# Fitting a nanobody to a Clonostachys chromo domain-containing protein

This site on a chromo domain-containing protein from Clonostachys mixes aromatic and aliphatic side chains with charged ones. A nanobody must cover the nonpolar surface while leaving each charge either a partner or access to water. All structures and binding outcomes here are computed estimates, and none has been measured.

Target: MTHFTGESSDGTAARRKAPDWPKICDYRWAADDSLELQVLWPILDKHTWVGETVLHRRFKELLLDFWRDVGGRPENPFDPEVYQVYAVRDHARDKLSRRKMLQIEWTGYETLTWEDHRTMRRDVPELVDEYFQQLDEASSSSSSSSAASASAAKWPILK

Starting nanobody: EVQLLESGGGEVQPGGSLRLSCAASGFIENVFLESWYRQAPGKQREWVSTILIGDETQYAESVKGRFTISRDNAKNTLYLQMSSLRAEDTAVYYCAKYAAYENGGRWIVIGYWGQGTLVTVKP

This is the structural model for those sequences.
């Protein structure tokens, strides 16, 4: 297989010839109800299937651009209420209900939403723990257990 | 301006092993391709290995079966595990990362390169 032959043959000083970026051509639902996207790699002249979460992590702009181009991210036809949590981004208390809320980034979506803390801790405890652990590390050099860190965190009022 | 820094080079006997590392000085968004290149004295820079965002890997025929590219996304570090080293593997090894961004309906590709790390395989 002959990849990057053009780059090694570039006689100009420095790296004038950059590879073309990959393009998304199609999508499919995988057996585990996740989305996979068909990616064309021009430097390989090859298509590969890449998980949506991997694209959201590594090349989010490409993923979001593709979903916009096709009219939105498709709903799972057999389970339309299922969405994939990508990360917890913020936390606050709702002004009216006083409930603890988490701001959620969803795989394949640009818009963040505020979700109930109890629900997120039940459904994605590892992501909630990761958020508060990172929050604690940013505010202190000495750490305690992640459960204690979540309890000690300040929860500002959501406006 | 993000910079890449290679490390792990050095002198080794034929048949030996080394692991090269490539660390970035900051976060680079939308990296779609990460590669190792090498340049022996008096020769053109040649491609060694590539890893894609889907973790698919590719290798130059001359290193296939002896070198393994990998990355640790949490540490933002690219690796090249080299084994069964030969005298012809002597070179300065460079890492490269390519990122793409859309600006005004046009995609722009930016390449990041390190300064290189010397690998010497003694005759």
């Amino acid at each position: 297989m002959t990849h990057f032959t053009g780059e090694s043959s570039d006689g100009t000083a420095a790296r004038r010839k950059a590879p073309d970026w990959p393009k998304i051509c199609d999508y499919r639902w995988a057996a585990d109800d996740s989305l996979e996207l068909q990616v064309l790699w021009p430097i390989l002249d090859k298509h590969t299937w890449v998980g949506e979460t991997v694209l959201h992590r590594r090349f989010k702009e490409l993923l979001l651009d593709f979903w916009r181009d096709v009219g939105g991210r498709p709903e799972n036809p057999f389970d339309p209420e299922v969405y994939q949590v990508y990360a917890v981004r913020d936390h606050a208390r709702d002004k009216l209900s006083r409930r603890k809320m988490l701001q959620i980034e969803w795989t394949g979506y640009e818009t963040l939403t505020w979700e109930d803390h109890r629900t997120m801790r039940r459904d994605v405890p590892e992501l909630v723990d990761e958020y508060f652990q990172q929050l604690d590390e940013a505010s202190s050099s000495s750490s305690s257990s992640s459960a204690a860190s979540a309890s000690a965190a300040k929860w500002p009022i959501l406006k | 301006e993000v910079q890449l820094l290679e490390s792990g080079g050095g002198e080794v006997q034929p048949g030996g092993s080394l692991r090269l590392s490539c660390a970035a000085s900051g976060f680079i968004e939308n990296v779609f391709l990460e590669s190792w290149y090498r340049q022996a004295p008096g020769k053109q820079r040649e491609w060694v290995s590539t890893i894609l965002i889907g973790d698919e890997t590719q290798y130059a025929e001359s290193v296939k079966g002896r070198f393994t590219i990998s990355r640790d996304n949490a540490k933002n570090t690219l690796y090249l595990q080299m084994s069964s080293l030969r005298a012809e593997d002597t070179a300065v090894y460079y890492c490269a990362k390519y990122a793409a961004y859309e600006n005004g309906g046009r995609w722009i590709v930016i390449g990041y390169w390190g300064q290189g790390t010397l690998v010497t395989v003694k005759p």

Numbering is sequential along each chain and follows no antibody scheme. Each mutant carries replacements in the incumbent, the best binder so far.

## CDR3 and the aromatic surface

The first mutant, p.Trp107Pro, replaces a CDR3 tryptophan lying against target Trp21, Phe59, Glu61 and Leu62. Under this replacement, predicted affinity goes up, and the mutant becomes the incumbent. Proline touches only Trp21, but the binder repositions, and its Val31 gains a backbone hydrogen bond to target Arg58. Proline's restricted backbone may favor a suitable loop shape.

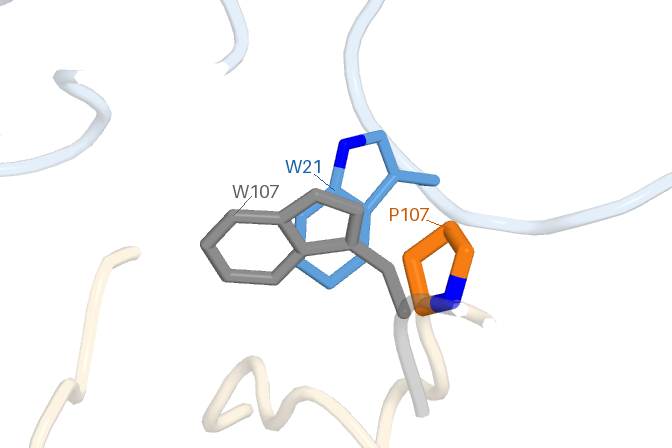
The p.Trp107Pro site beside target Trp21, with the old binder overlaid on the new pose, the old side chain gray, the new orange and the target blue. Only one of the repeated predictions is pictured each time, with dashes for its possible hydrogen bonds; the text counts only contacts that most of the models share.

Next, p.Ala100Lys and p.Glu102Met replace an alanine resting on target Trp21 and Phe59 and a glutamate grazing Trp21. The prediction is enhanced binding, and both are carried forward. In a shifted pose, Lys100 keeps the aromatic contacts, forms a salt bridge with target Glu61 and hydrogen-bonds to the backbone of target Arg58, while Met102 lies against Trp21. Either replacement could supply the gain.

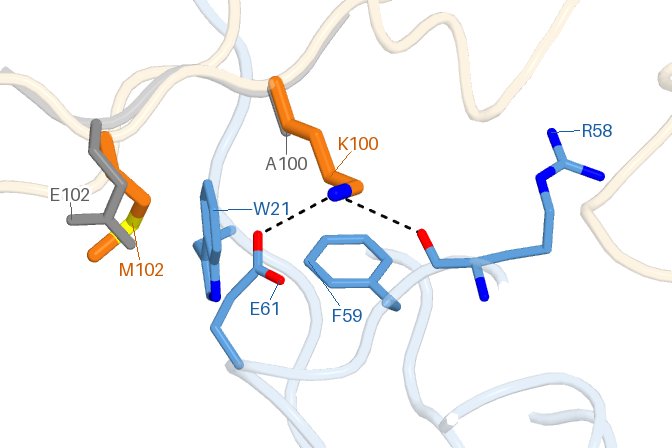
An overlay of p.Ala100Lys and p.Glu102Met near target Trp21, Arg58, Phe59 and Glu61.

The pair p.Phe32Leu and p.Ile110Gln alters a CDR1 ring touching target Pro22, Trp41, Ile43 and Phe59, and a CDR3 isoleucine touching target Arg15. This sequence is predicted to bind more loosely. Leu32 keeps Trp41 and Phe59 and reaches target Arg58, but loses Pro22 and Ile43; Gln110 only brushes target Pro19. Lost nonpolar packing at either position may be responsible.

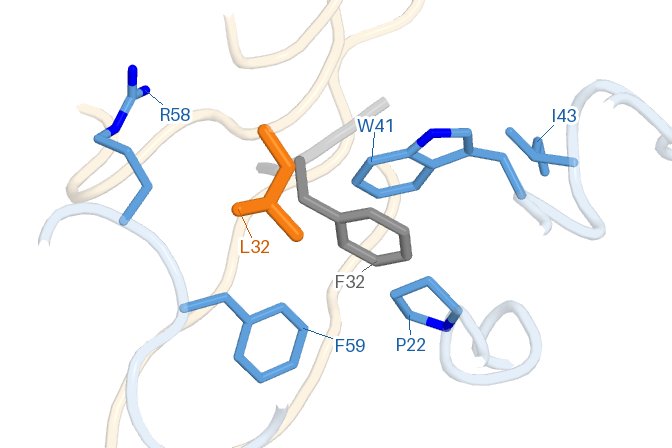
The p.Phe32Leu site among target Pro22, Trp41, Ile43, Arg58 and Phe59.

Within CDR3, p.Tyr98Met and p.Lys100Tyr remove a ring lying on target Pro19 and Ile43 and the lysine paired with target Glu61. With both in place, the modelled engagement is far worse than the incumbent's. Met98 scarcely reaches Ile43, and Tyr100 retains target Trp21 and Phe59 without lysine's polar bonds. Both losses plausibly contribute.

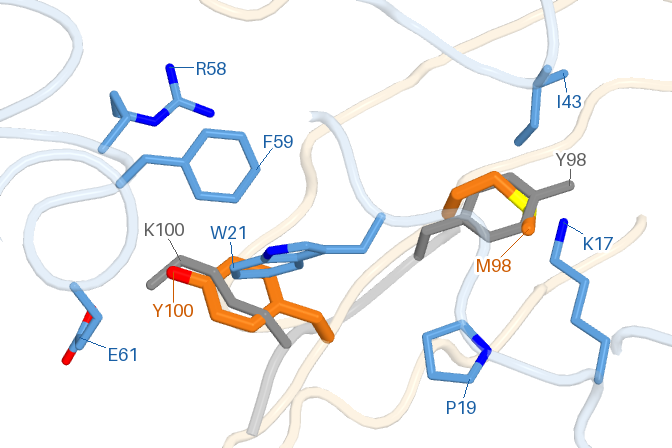
The replacements p.Tyr98Met and p.Lys100Tyr near target Pro19, Trp21, Ile43, Phe59 and Glu61.

Alone, p.Lys100Ala trims away the side chain bonded to target Glu61 and the Arg58 backbone. Under this replacement, computed affinity falls steeply. No reliable bound arrangement emerges, so new contacts cannot be assigned. In this incumbent, the lysine appears to help hold the binder in place.

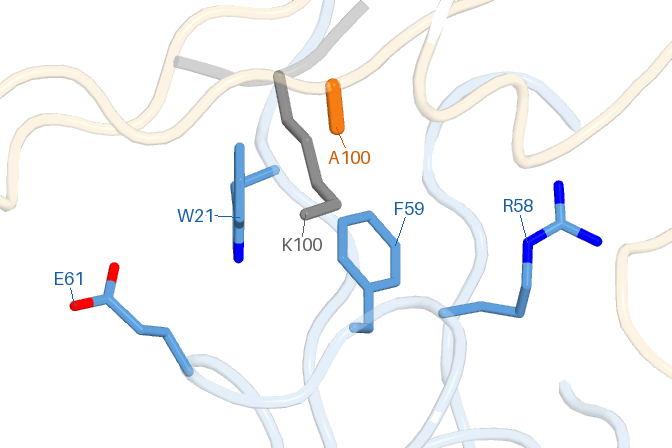
The p.Lys100Ala site with target Trp21, Arg58, Phe59 and Glu61.

## The CDR2 and CDR3 sides of the site

In CDR2, p.Gln58Lys changes a glutamine that skims target Lys46 and Thr48. The prediction is greatly reduced binding. The new lysine only grazes Thr48, and binder Gly111 gains a backbone hydrogen bond to target Ala14. Repulsion from Lys46 is conceivable, but the contacts do not explain so large a loss.

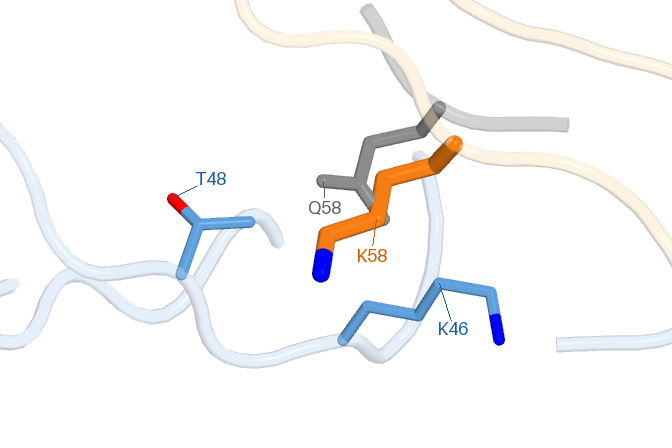
The p.Gln58Lys site beside target Lys46 and Thr48.

The mutant with p.Lys100Phe and p.Ile110Tyr puts rings in place of the lysine bridging to target Glu61 and the isoleucine on target Arg15. This sequence is expected to bind far more loosely. Phe100 meets target Pro22 and Phe59, Tyr110 finds no lasting partner, and binder Ile53 leaves target Val50 as the pose moves. Added aromatic bulk apparently fails to repay these losses.

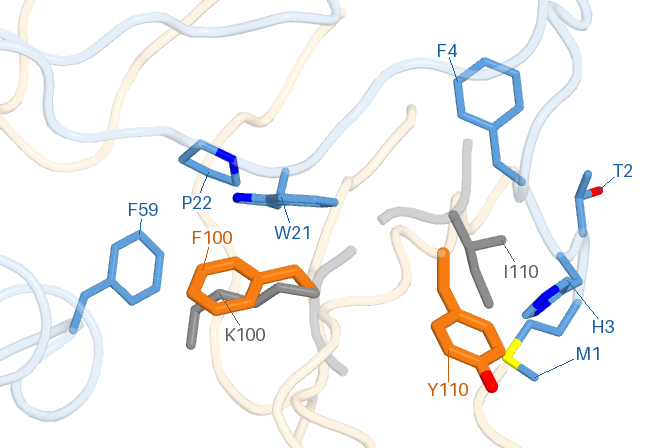
The replacements p.Lys100Phe and p.Ile110Tyr with target Met1 through Phe4, Trp21, Pro22 and Phe59.

Together, p.Pro107Thr and p.Tyr112His change the proline on target Trp21 and a tyrosine in faint contact with target Arg15. With these in place, predicted engagement is much poorer than the incumbent's. The pose shifts, and neither new residue holds a contact. A more flexible loop could be the cause, although the two effects are not separated.

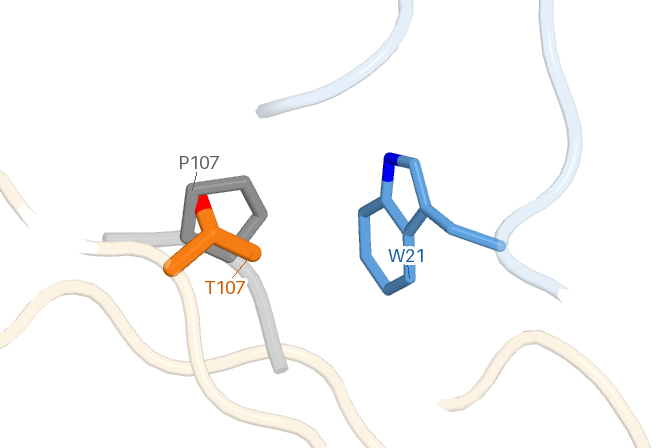
The p.Pro107Thr site beside target Trp21.

Combining p.Ile53Leu with p.Lys100Ala alters a CDR2 isoleucine nestled among target Trp41, Val50, Val54, Arg58 and Phe59, along with the lysine paired with target Glu61. Under this pair, predicted affinity drops sharply. The model finds no dependable placement, as with p.Lys100Ala alone, so leucine's share is unknown.

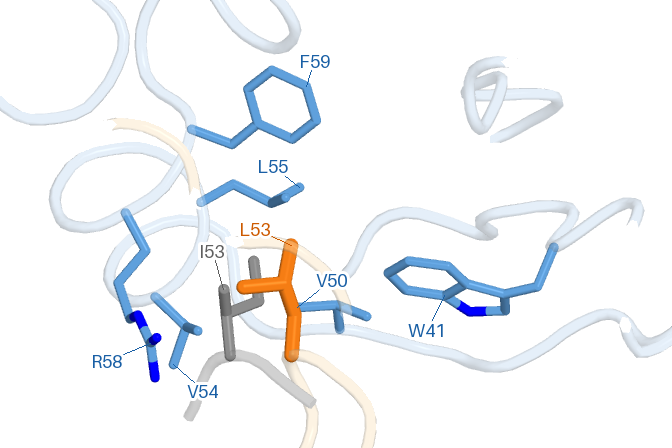
The p.Ile53Leu site among target Trp41, Val50, Val54, Leu55, Arg58 and Phe59.

Another mutant joins p.Lys100Ala to p.Met102Asp, changing the same lysine and the methionine on target Trp21. The computed result is much weaker binding. Ala100 touches target Trp21 and Phe59 without polar bonds, and Asp102 has no stable partner. Removing the lysine may suffice to explain the decline.

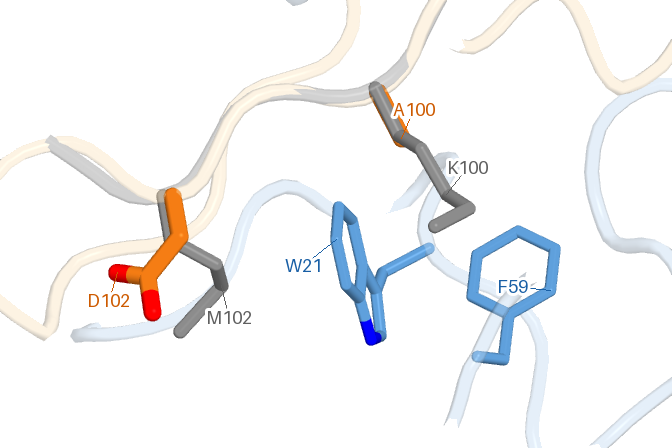
An overlay of p.Lys100Ala and p.Met102Asp near target Trp21 and Phe59.

## Along the target's strands and neighboring loops

In CDR2, p.Leu52Ile and p.Glu56His replace a leucine against target Trp41 and Thr48 and a glutamate against Thr48. This sequence is modelled as binding far more loosely. Ile52 touches target Trp41 and Leu44, His56 hydrogen-bonds to the backbone of target Trp49, and binder Ile53 loses target Val50. Disturbed packing along the strand may outweigh the new bond.

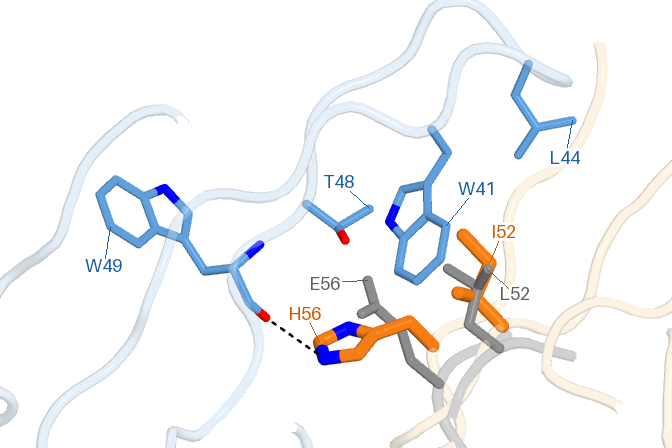
The replacements p.Leu52Ile and p.Glu56His with target Trp41, Leu44, Thr48 and Trp49.

By itself, p.Ile53Leu moves a methyl branch in the side chain touching target Trp41, Val50, Val54, Arg58 and Phe59. With leucine in place, the target is predicted to be engaged far less well than by the incumbent. The contacts with both valines disappear. Because the two residues are isomers of similar hydrophobicity, shape is the likely reason.

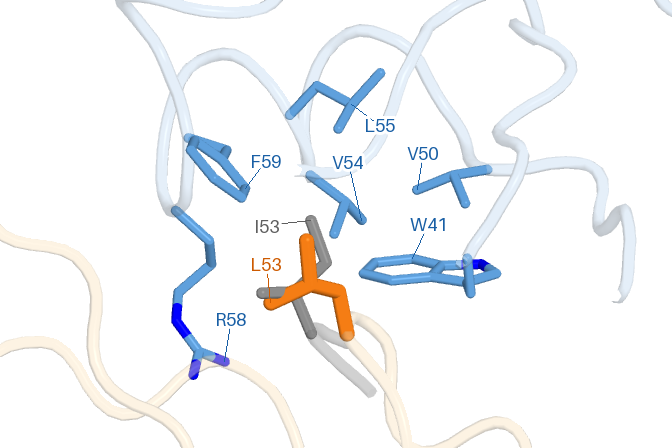
The replacement p.Ile53Leu with target Trp41, Val50, Val54, Leu55, Arg58 and Phe59.

The pair p.Thr50Ser and p.Val109Ala shrinks a CDR2 threonine on target Leu44 and a CDR3 valine on target Pro19 and Trp21. Under these replacements, expected affinity goes down. Ser50 keeps Leu44, while Ala109 keeps only Trp21. Smaller side chains probably bury less nonpolar surface, though neither is tested alone.

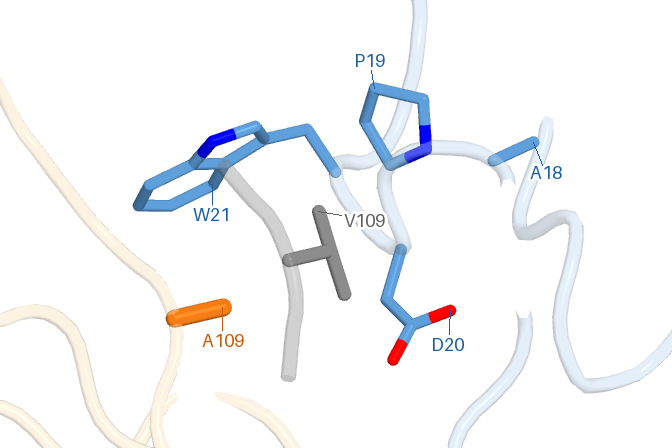
The p.Val109Ala site beside target Ala18, Pro19, Asp20 and Trp21.

The mutant with p.Glu56Ile and p.Lys100Ala replaces the glutamate on target Thr48 and the lysine bonded to target Glu61 and Arg58. The prediction is enhanced binding, and this mutant becomes the incumbent. In an adjusted pose, Ile56 spans target Thr48 and Val50, Ala100 rests on target Trp21 and Phe59, and binder Gln58 settles against target Lys46. Since p.Lys100Ala alone fares badly, the gain points to Ile56. Its branched hydrocarbon probably suits this strand better than a carboxylate, enough to make the salt bridge dispensable.

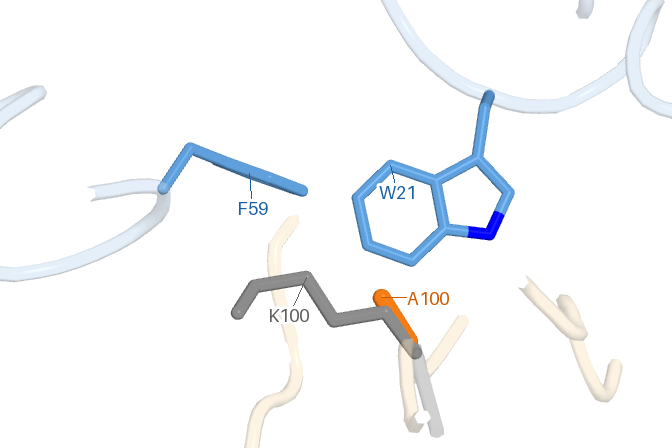
An overlay of p.Lys100Ala near target Trp21 and Phe59.

## The CDR3 tip and the CDR1 and CDR2 face

In CDR3, p.Asn103Ile changes an asparagine with no persistent target contact. This sequence is predicted to bind about as tightly, and the incumbent stays. Although the pose shifts, Ile103 also finds no partner, so its hydrophobic surface presumably goes unused.

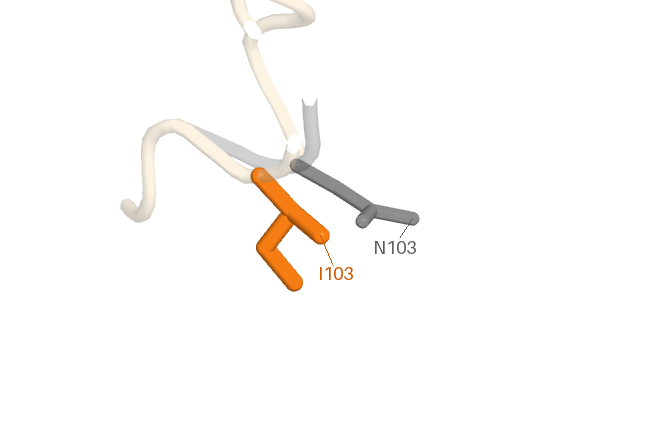
An overlay of p.Asn103Ile, with no target residue near enough to draw.

The single replacement p.Met102Asp exchanges the methionine on target Trp21 for an acid. With it in place, modelled engagement roughly matches that of the incumbent, which is retained. Asp102 loses Trp21 and approaches the like charge of target Glu61. These contacts would suggest a penalty, so the position seems tolerant in this background.

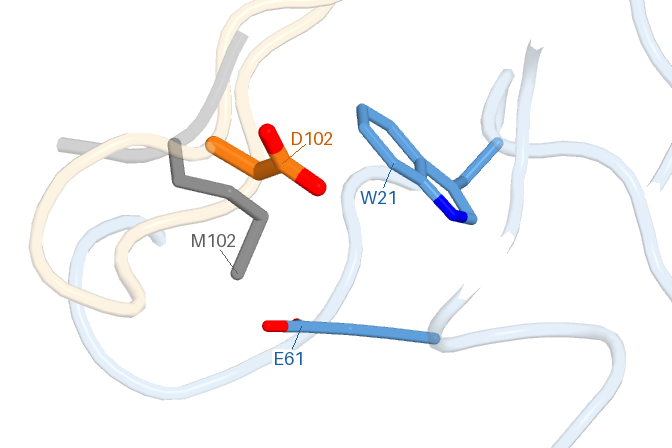
The p.Met102Asp site with target Trp21 and Glu61.

Pairing p.Glu34Met with p.Ile53Leu changes a CDR1 glutamate lacking a regular partner and the isoleucine among target Trp41, Val50, Val54, Arg58 and Phe59. Under this pair, predicted affinity falls greatly. Met34 gains no contact, and Leu53 keeps Val54 but loses Val50. This echoes the poor fit of leucine alone, without excluding a contribution from Met34.

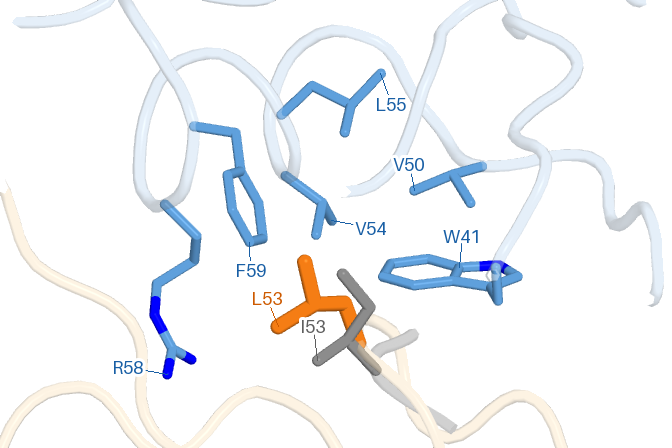
The p.Ile53Leu site with target Trp41, Val50, Val54, Leu55, Arg58 and Phe59.

## The interface as a whole

The best design carries p.Glu56Ile, p.Glu102Met and p.Trp107Pro, with position 100 back at alanine. It is predicted to bind far better than the start, through a confidently modelled interface.

Its sequence: EVQLLESGGGEVQPGGSLRLSCAASGFIENVFLESWYRQAPGKQREWVSTILIGDITQYAESVKGRFTISRDNAKNTLYLQMSSLRAEDTAVYYCAKYAAYMNGGRPIVIGYWGQGTLVTVKP

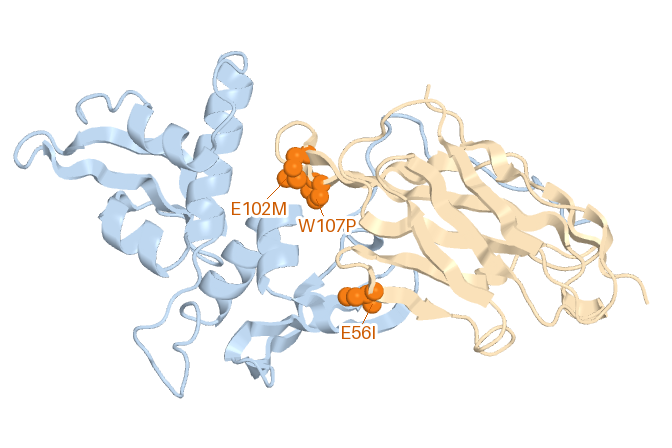
The whole final complex, with the target pale blue, the binder pale orange and side chains that differ from the start as orange spheres.

The predictions favor a closely fitted, largely nonpolar face. In CDR2, they favor isoleucine at 53, reaching target Val50 beside Trp41 and Phe59, and at 56, covering target Thr48 and Val50. In CDR3, they prefer proline to tryptophan at 107, against target Trp21. Binder Phe32, Thr50, Leu52, Tyr98 and Val109 supply aromatic and branched packing that seems worth keeping, though the evidence comes only from paired replacements.

Binder position 100 favors lysine while Glu56 remains, but accepts alanine alongside Ile56. In that setting, positions 102 and 103 tolerate the replacements tried. The predictions argue most directly against leucine at binder position 53, lysine at 58, and removing Lys100 without a compensating gain elsewhere.